Student: An isoleucine on a helix of my target sits between a charged glutamate and, just past a threonine, a loop arginine. The protein is a STAS domain-containing protein from Planctomycetota, and I have a 92-residue minibinder for that site.

Target: MSVKVEKYGNVAVLTPKEDLAGDIADVFTDKAKQVNAEGRFEVVIDCSEIDAFDSLGLEALLDLQARCEEDFGAVKLCGLSPTCAKILEITRLARRFETYADLEGAVRSFA

Starting binder: NNPAYFLLNFVAALKAAKAGEDELPPEEAEELKAKARVLFEELDEYLEENPGISDKAFLREFGARGQKFAEKHGITANQLAQLMLEVHDEDN

Co-folded model of the target and the binder:
């Protein structure tokens, strides 16, 4: 399974198991839409097992962010590698997401 | 959906760098870094001049300008991505 889904109350956690790029971005989007269809708009992306995004992955994150914000939720990131954080800075997207060192902090931030 | 998305593939660039592929000659890389810093300045100016631009529209503009840079200087998208990562490391 290339994207794991976990649920902590109303918070959904999506954990990509491969870099968020190419076909993985599509799998991620499918899982994210399923989570939103279930009424979950508070979403954490656990980035601890990936080292990069491509532009398709970045767009998938932005599409999810927009959908969650429409329903008064948000997308939060945790476990960013230095490289993933660098990619977000280079593309001027770092300021668009709240980031946390680990999953626990990110999930608790929605409390 | 937008062809410009395929021009900035950081995953492919990182894999190529680990394999020792797509490396620019050091002197050429250093010359292009100065020009890449100008590209970043121009992108930041674009963002300032277009404060209502969506994040997706900006990402597409980023990709389009990156493509033009790569074509102008005869480098691949992977080489440009590596160059951008190196410039970021040096300047931050």
């Amino acid at each position: 399974m290339s994207v794991k889904v976990e649920k902590y109350g109303n918070v959904a956690v999506l954990t990509p198991k491969e870099d968020l790029a190419g076909d993985i971005a599509d799998v991620f989007t499918d899982k994210a839409k399923q989570v939103n269809a279930e009424g979950r708009f508070e979403v954490v992306i656990d980035c601890s097992e990936i080292d990069a995004f491509d532009s398709l992955g970045l767009e998938a994150l932005l599409d999810l962010q927009a959908r969650c914000e429409e329903d008064f939720g948000a997308v939060k990131l945790c476990g960013l590698s230095p490289t993933c954080a660098k990619i977000l800075e280079i593309t001027r997207l770092a300021r668009r997401f709240e980031t946390y060192a680990d999953l626990e902090g990110a999930v608790r931030s929605f409390a | 959906n937008n062809p410009a998305y395929f021009l900035l593939n950081f995953v492919a660039a990182l894999k190529a760098a680990k394999a020792g592929e797509d490396e620019l000659p050091p002197e050429e890389a250093e010359e292009l870094k100065a020009k890449a810093r100008v590209l970043f300045e121009e992108l930041d100016e674009y963002l300032e001049e277009n404060p209502g631009i969506s994040d997706k529209a900006f990402l597409r503009e980023f990709g389009a300008r990156g493509q033009k840079f790569a074509e102008k200087h005869g480098i691949t998208a992977n080489q440009l991505a590596q160059l951008m990562l190196e410039v970021h490391d040096e300047d931050n």

Tutor: That is target Ile90, which forms a largely nonpolar patch with Ile87, Thr91, Leu93, Leu58 and Leu62, bordered by charged side chains. All structures and binding effects here are computed, and only experiments could confirm them.

Student: What happens with Y5H in the binder's opening loop and F10Y in helix 1?

Tutor: This mutant is predicted to weaken binding. Binder Tyr5 hydrogen-bonds to target Glu59, whereas the shorter histidine finds no lasting partner. Tyr10 keeps the phenylalanine's contact with target Ile87 and adds Thr91, though its hydroxyl may suit that greasy surface poorly.

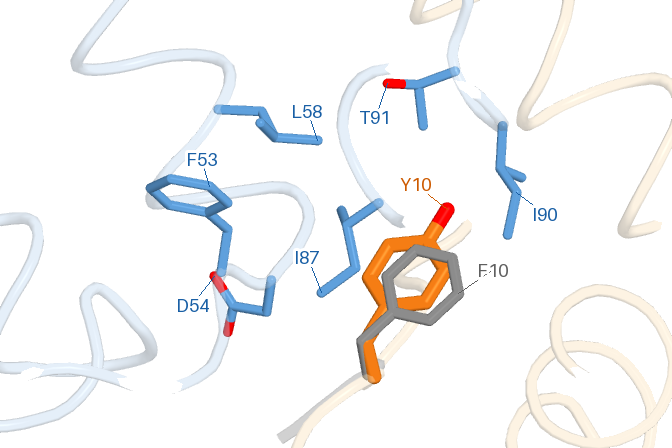
F10Y near target Ile87, Ile90 and Thr91, with the old side chain gray, the new one orange and target residues blue. These views use one predicted model apiece and draw its polar contacts as dashes; a bond that most other predictions lack is treated as absent in the text.

Student: How about F40M in helix 2 and F62M in helix 3?

Tutor: Predicted affinity is essentially unchanged. Both phenylalanines lie against target Ile90. Met40 only grazes it, and Met62 keeps just the contact with target Thr91, so flexible nonpolar chains seem adequate here.

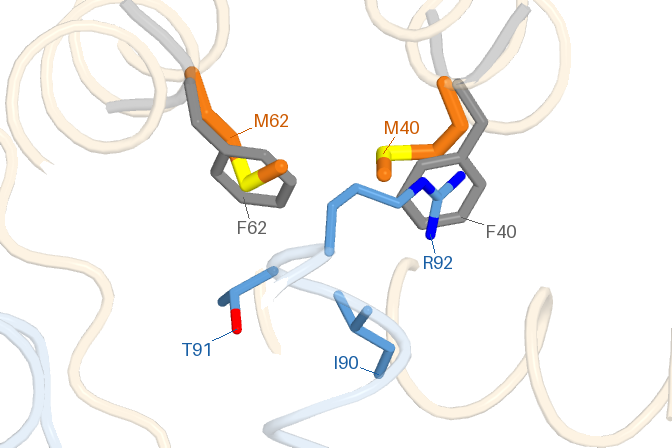
F62M and F40M beside target Ile90, Thr91 and Arg92.

Student: And L8I, F10I, K56M and L59A together?

Tutor: They are expected to reduce affinity sharply. In helix 3, Met56 cannot keep the lysine's salt bridge to target Asp63, and Ala59 is too short to reach target Leu58 and Thr91 as leucine does. Ile10 still meets target Ile87, while Ile8 gives up only faint contacts. I suspect helix 3, but no replacement is isolated.

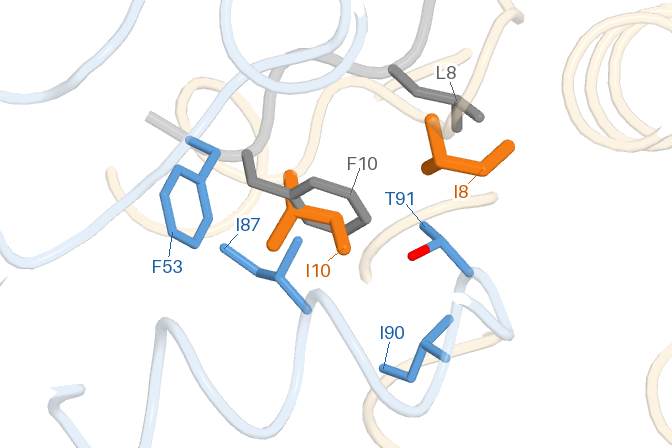
F10I and L8I with target Phe53, Ile87, Ile90 and Thr91.

Student: What do D44Q and L47S do in helix 2?

Tutor: The mutant is less likely to bind, by the model. Binder Asp44 pairs with the charge of target Arg92 while Leu47 rests against that residue. Neutral glutamine hardly reaches it and little serine lets go, so both holds on the arginine loosen.

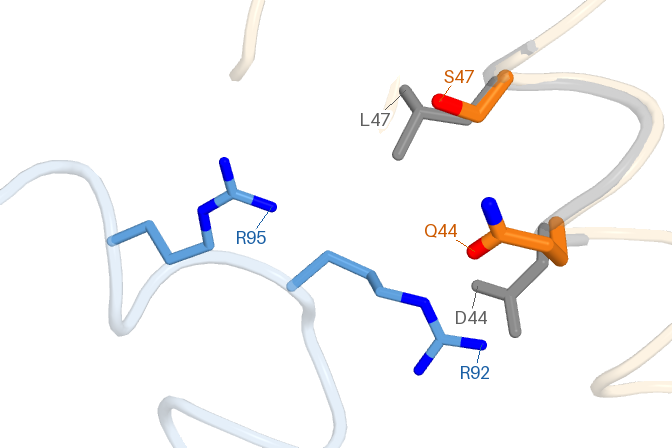
D44Q and L47S near target Arg92 and Arg95.

Student: Suppose we take Y5E with D55N, in helix 3?

Tutor: Binding is predicted to weaken. Glu5 loses the hydrogen bond to target Glu59, whose charge probably repels it. Asn55 trades the aspartate's salt bridge with target Arg96 for hydrogen bonds to Arg96 and Gln65. The binder also shifts, taking its Phe10 off target Ile87.

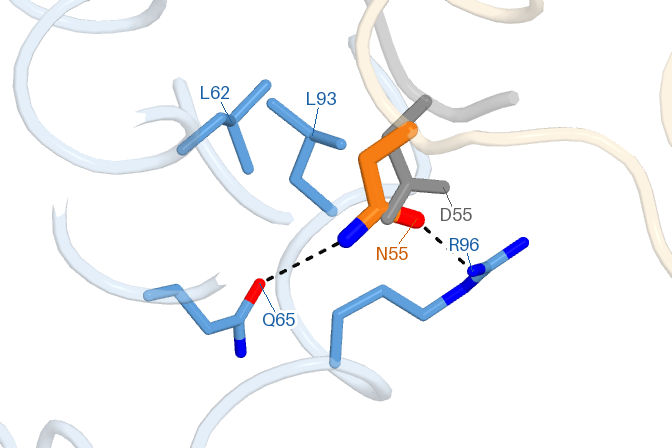
D55N among target Leu62, Gln65, Leu93 and Arg96.

Student: What about L8K and F40Y?

Tutor: That pair is expected to reduce affinity. Tyr40 leaves target Ile90 for Arg92, making a hydrogen bond that involves the backbone, while Lys8 merely brushes target Ser55. Again the binder moves and its Phe10 loses target Ile87, which the new bond apparently cannot offset.

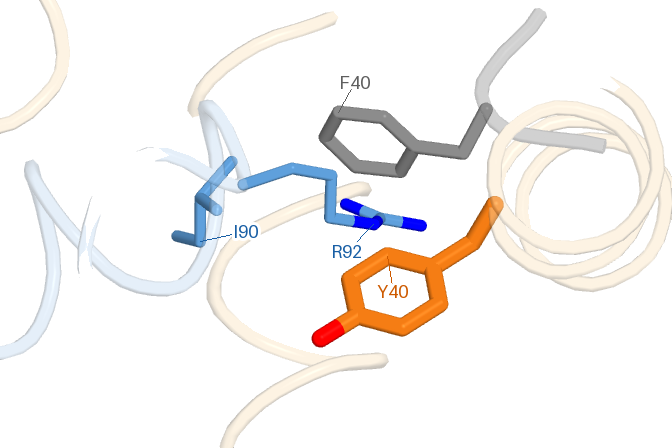
F40Y beside target Ile90 and Arg92.

Student: How does Y5R fare with L47F?

Tutor: The model makes it less likely to bind. Arginine could in principle pair with target Glu59, but Arg5 forms no steady contact, and the tyrosine's hydrogen bond is gone. The bulkier Phe47 lies against target Arg95 instead of Arg92.

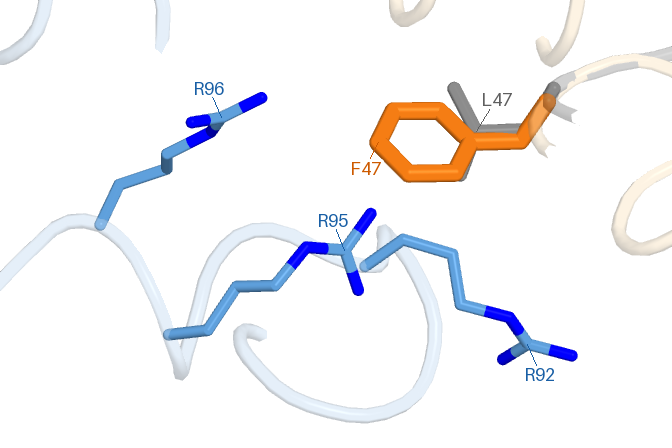
L47F with target Arg92, Arg95 and Arg96.

Student: What of V11A, L14T and A17E in helix 1, along with F62M?

Tutor: This is predicted to strengthen binding, and all four are carried forward. Binder Val11 leans on target Asp19, Ala21, Ala52 and Phe53. Ala11 keeps the Asp19 contact and gains a backbone-to-backbone hydrogen bond with Phe53, perhaps because a smaller side chain lets the chains approach. Thr14 largely gives up the leucine's contact with target Thr83, Glu17 stays off the target, and Met62 rests on target Thr91. The backbone bond is a plausible cause, though unproven.

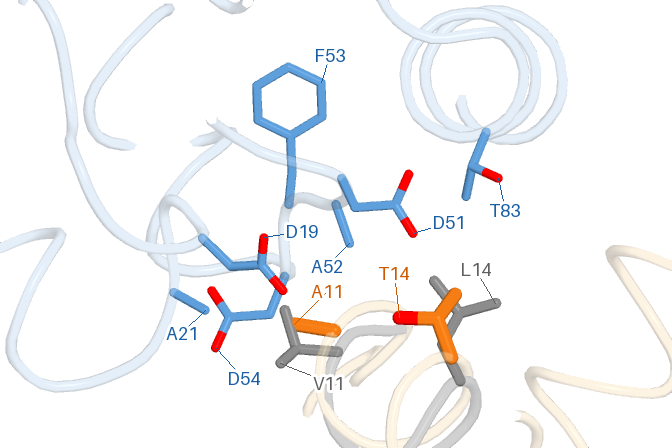
V11A and L14T near target Asp19, Ala52, Phe53 and Thr83.

Student: On that design, what about N9D in the opening loop and A81F in helix 4?

Tutor: They are expected to enhance affinity, giving a new best design so far. Asp9 sits more closely against target Asp54 than asparagine does, despite their like charges, and position 81 has no steady target contact either way. Elsewhere, binder Tyr5 recovers its bond to target Glu59 and binder Met62 reaches target Ile90. The replacements' own contacts do not explain the gain.

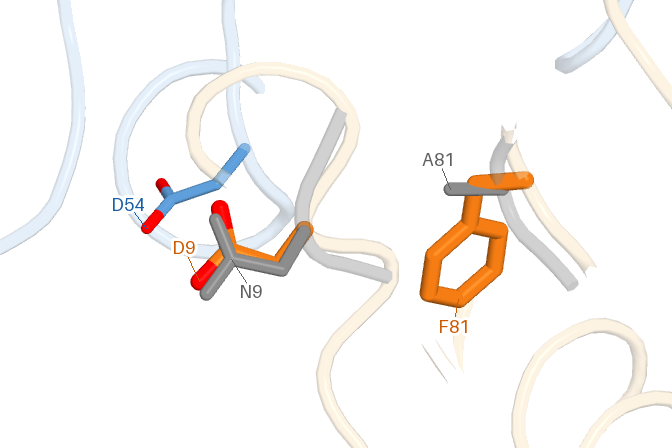
N9D and A81F, with target Asp54.

Student: And if we combine L7M, D9V, D44I and L59F?

Tutor: The mutant is far less likely to bind, by the model, which cannot place it reliably, so its new contacts are unknown. Beforehand, binder Leu7 touches target Leu56, and binder Asp9 touches target Asp54. Isoleucine cannot make Asp44's salt bridge to target Arg92, and phenylalanine may crowd Leu59's space among target Leu58, Thr91 and Leu93.

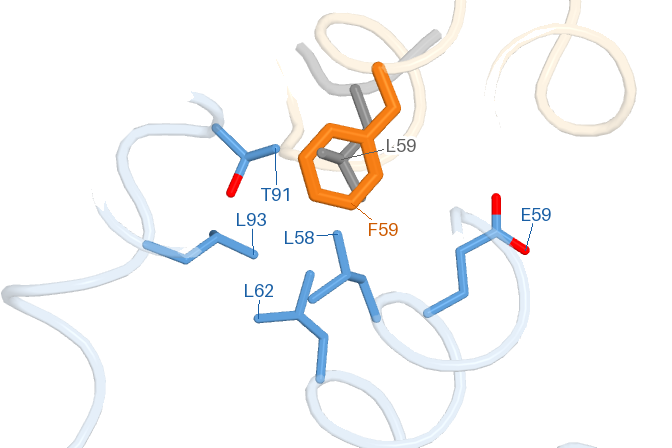
L59F with target Leu58, Leu62, Thr91 and Leu93.

Student: What comes of D55A and F58I in helix 3?

Tutor: Weaker binding is predicted. Ala55 still touches target Leu62 and Arg96 but loses the salt bridge, as asparagine does. Ile58 only skims target Arg92, where the phenylalanine offers a broad, flat face.

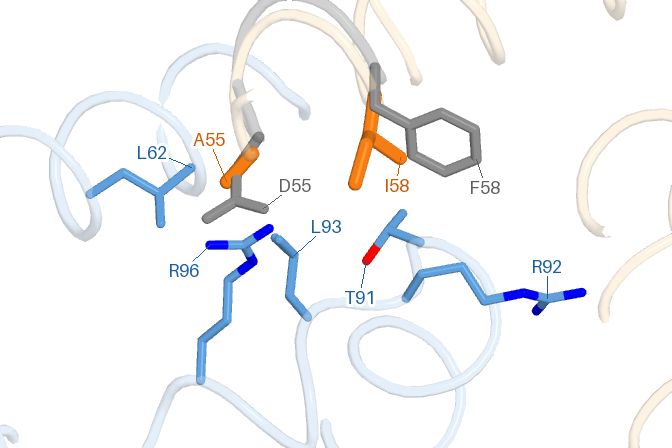
D55A and F58I near target Leu62, Arg92 and Arg96.

Student: How about K35H and F40M, both in helix 2?

Tutor: Affinity is expected to stay about level with the best design so far. Neither lysine nor histidine at 35 engages the target. Met40 loosens the contact with target Ile90, and binder Met62 slips off it, at little apparent cost.

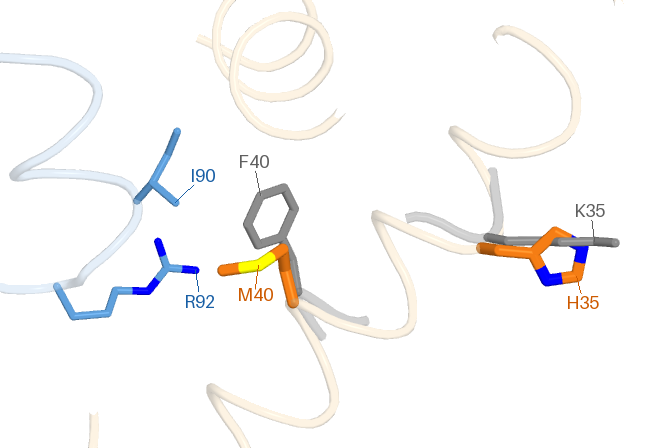
F40M and K35H, with target Ile90 and Arg92.

Student: And K15R in helix 1 with E23I in a loop?

Tutor: The model sees no real change in binding. Neither original residue holds the target. Arg15 just brushes target Asp19 without a salt bridge, and Ile23 stays clear.

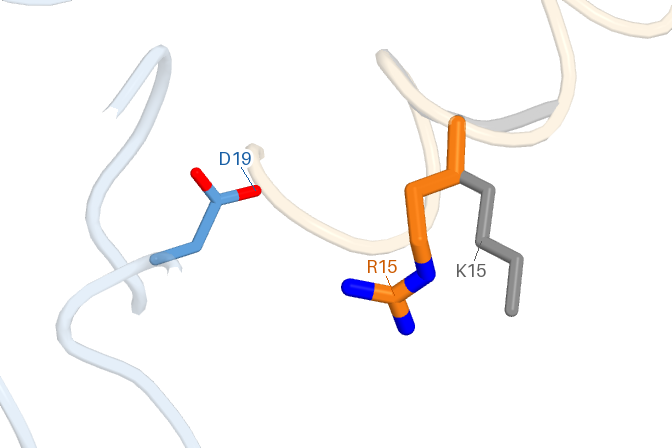
K15R near target Asp19.

Student: What if F40M comes with G66S, in helix 3?

Tutor: Predicted binding is much the same. Here Met40 does rest on target Ile90, like the phenylalanine, and binder Met84 joins it as Met62 withdraws. Position 66 stays off the target. Nonpolar neighbors seem able to share the job of covering Ile90.

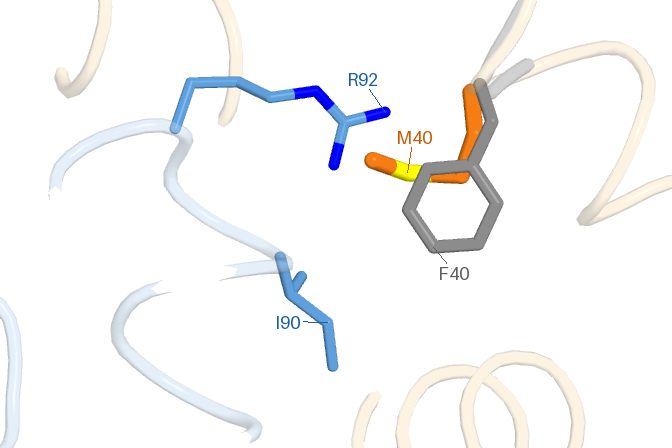
F40M beside target Ile90 and Arg92.

Student: What about L7R, with E86Q in helix 4?

Tutor: They are expected to leave affinity about where it is. Arg7 keeps the leucine's contact with target Leu56 and adds a salt bridge to target Asp54, while position 86 makes no steady contact. An exposed ion pair may gain little, since water already satisfies both charges.

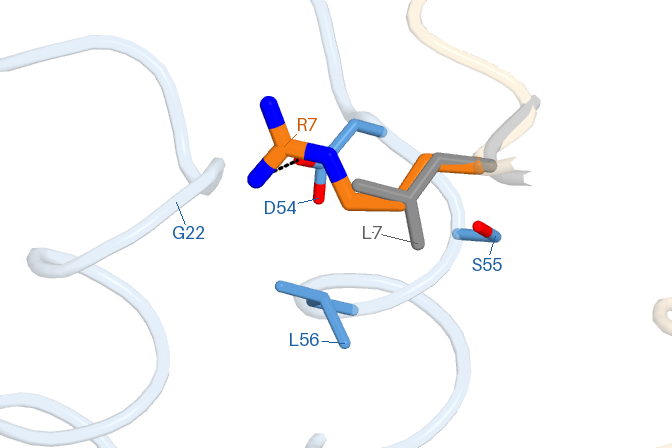
L7R with target Asp54, Ser55 and Leu56.

Student: How do N1S, L8F, A13V and M84I do?

Tutor: They are predicted to weaken binding greatly. Ser1 drops the asparagine's hydrogen bond to target Asp26. Phe8 keeps a backbone-to-backbone bond with target Ser55 but loses the leucine's packing and further hydrogen bonding there. Binder Ala11 also loses its backbone bond to target Phe53. Val13 stays off the target, and Ile84's closer fit on target Ile90 does not compensate. A disturbed opening segment is one likely explanation.

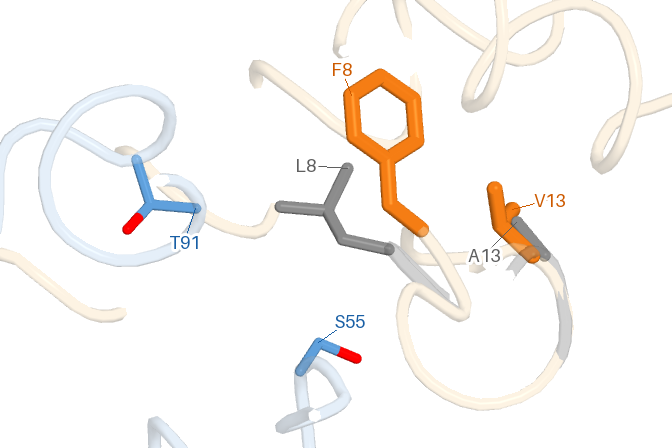
L8F and A13V near target Ser55 and Thr91.

Student: And L47W with L85Q, in helix 4?

Tutor: Expect a large drop in modelled affinity. Trp47 abandons target Arg92 and only grazes Arg95 and Arg96. Binder Leu85 spans target Lys86 and Ile90, but polar glutamine keeps only Lys86, and binder Met62 leaves Ile90 too. Either replacement could be responsible.

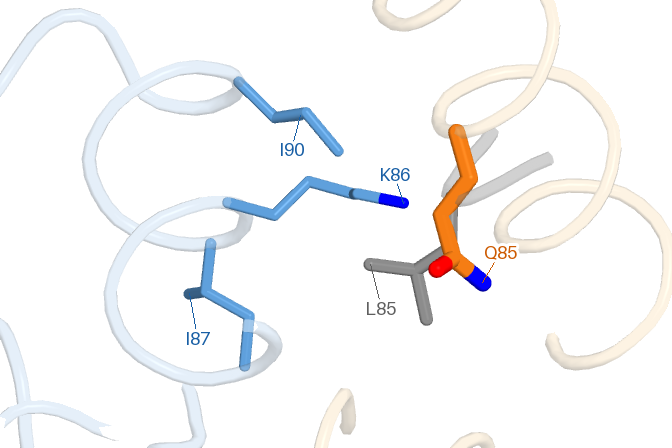
L85Q beside target Lys86, Ile87 and Ile90.

Student: What happens with Y5D and L7K?

Tutor: This mutant is less likely to bind, by the model. Asp5 loses the hydrogen bond to target Glu59. Lys7 forms a salt bridge with target Asp54 but, unlike arginine, gives up target Leu56, so both losses may contribute.

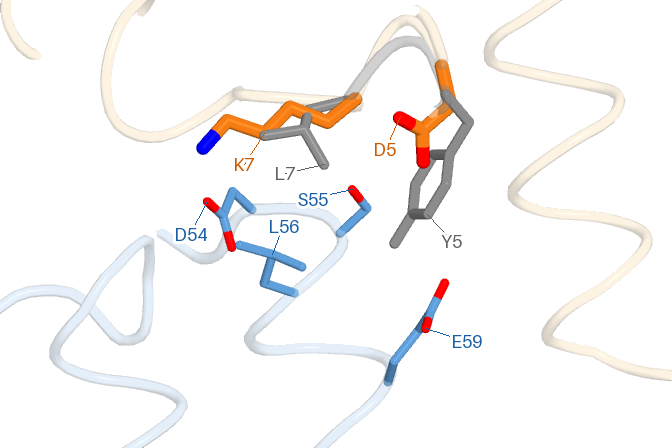
L7K and Y5D with target Asp54, Leu56 and Glu59.

Student: Which design is best overall?

Tutor: The one carrying N9D, V11A, L14T, A17E, F62M and A81F. It is predicted to bind far better than the start, with a confidently modelled interface.

Final binder: NNPAYFLLDFAAATKAEKAGEDELPPEEAEELKAKARVLFEELDEYLEENPGISDKAFLREMGARGQKFAEKHGITANQLFQLMLEVHDEDN

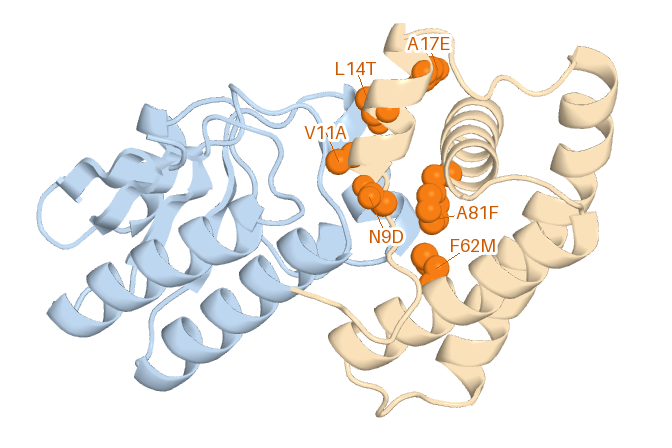
The final complex, with the target pale blue, the binder pale orange and side chains that differ from the start as orange spheres.

Student: So what does this target want from a binder?

Tutor: The predictions favor nonpolar cover for target Ile87, Ile90 and Thr91, supplied by binder Phe10, Phe40, Met62 and Leu85, with methionine tolerated at 40. Binder Leu59 fits among target Leu58, Thr91 and Leu93, and binder Leu47 and Phe58 flank target Arg92.

Around that patch they favor complementary charges: binder Asp44 for target Arg92, Asp55 for Arg96, Lys56 for Asp63, Arg60 for Glu59, Asp89 for Lys86 and Lys18 for Asp51. Near the binder's N-terminus, they favor Tyr5 bonding to target Glu59, Leu8 against target Ser55, and a small residue at 11 whose backbone meets target Phe53.

Since the replacements come in groups, these are inferences. Still, the predictions argue against replacing binder Tyr5, removing the charges at 44, 55 or 56, changing the size of Leu47 or Leu59, or making position 85 polar. They also give no reason to trade existing packing for an extra polar bond.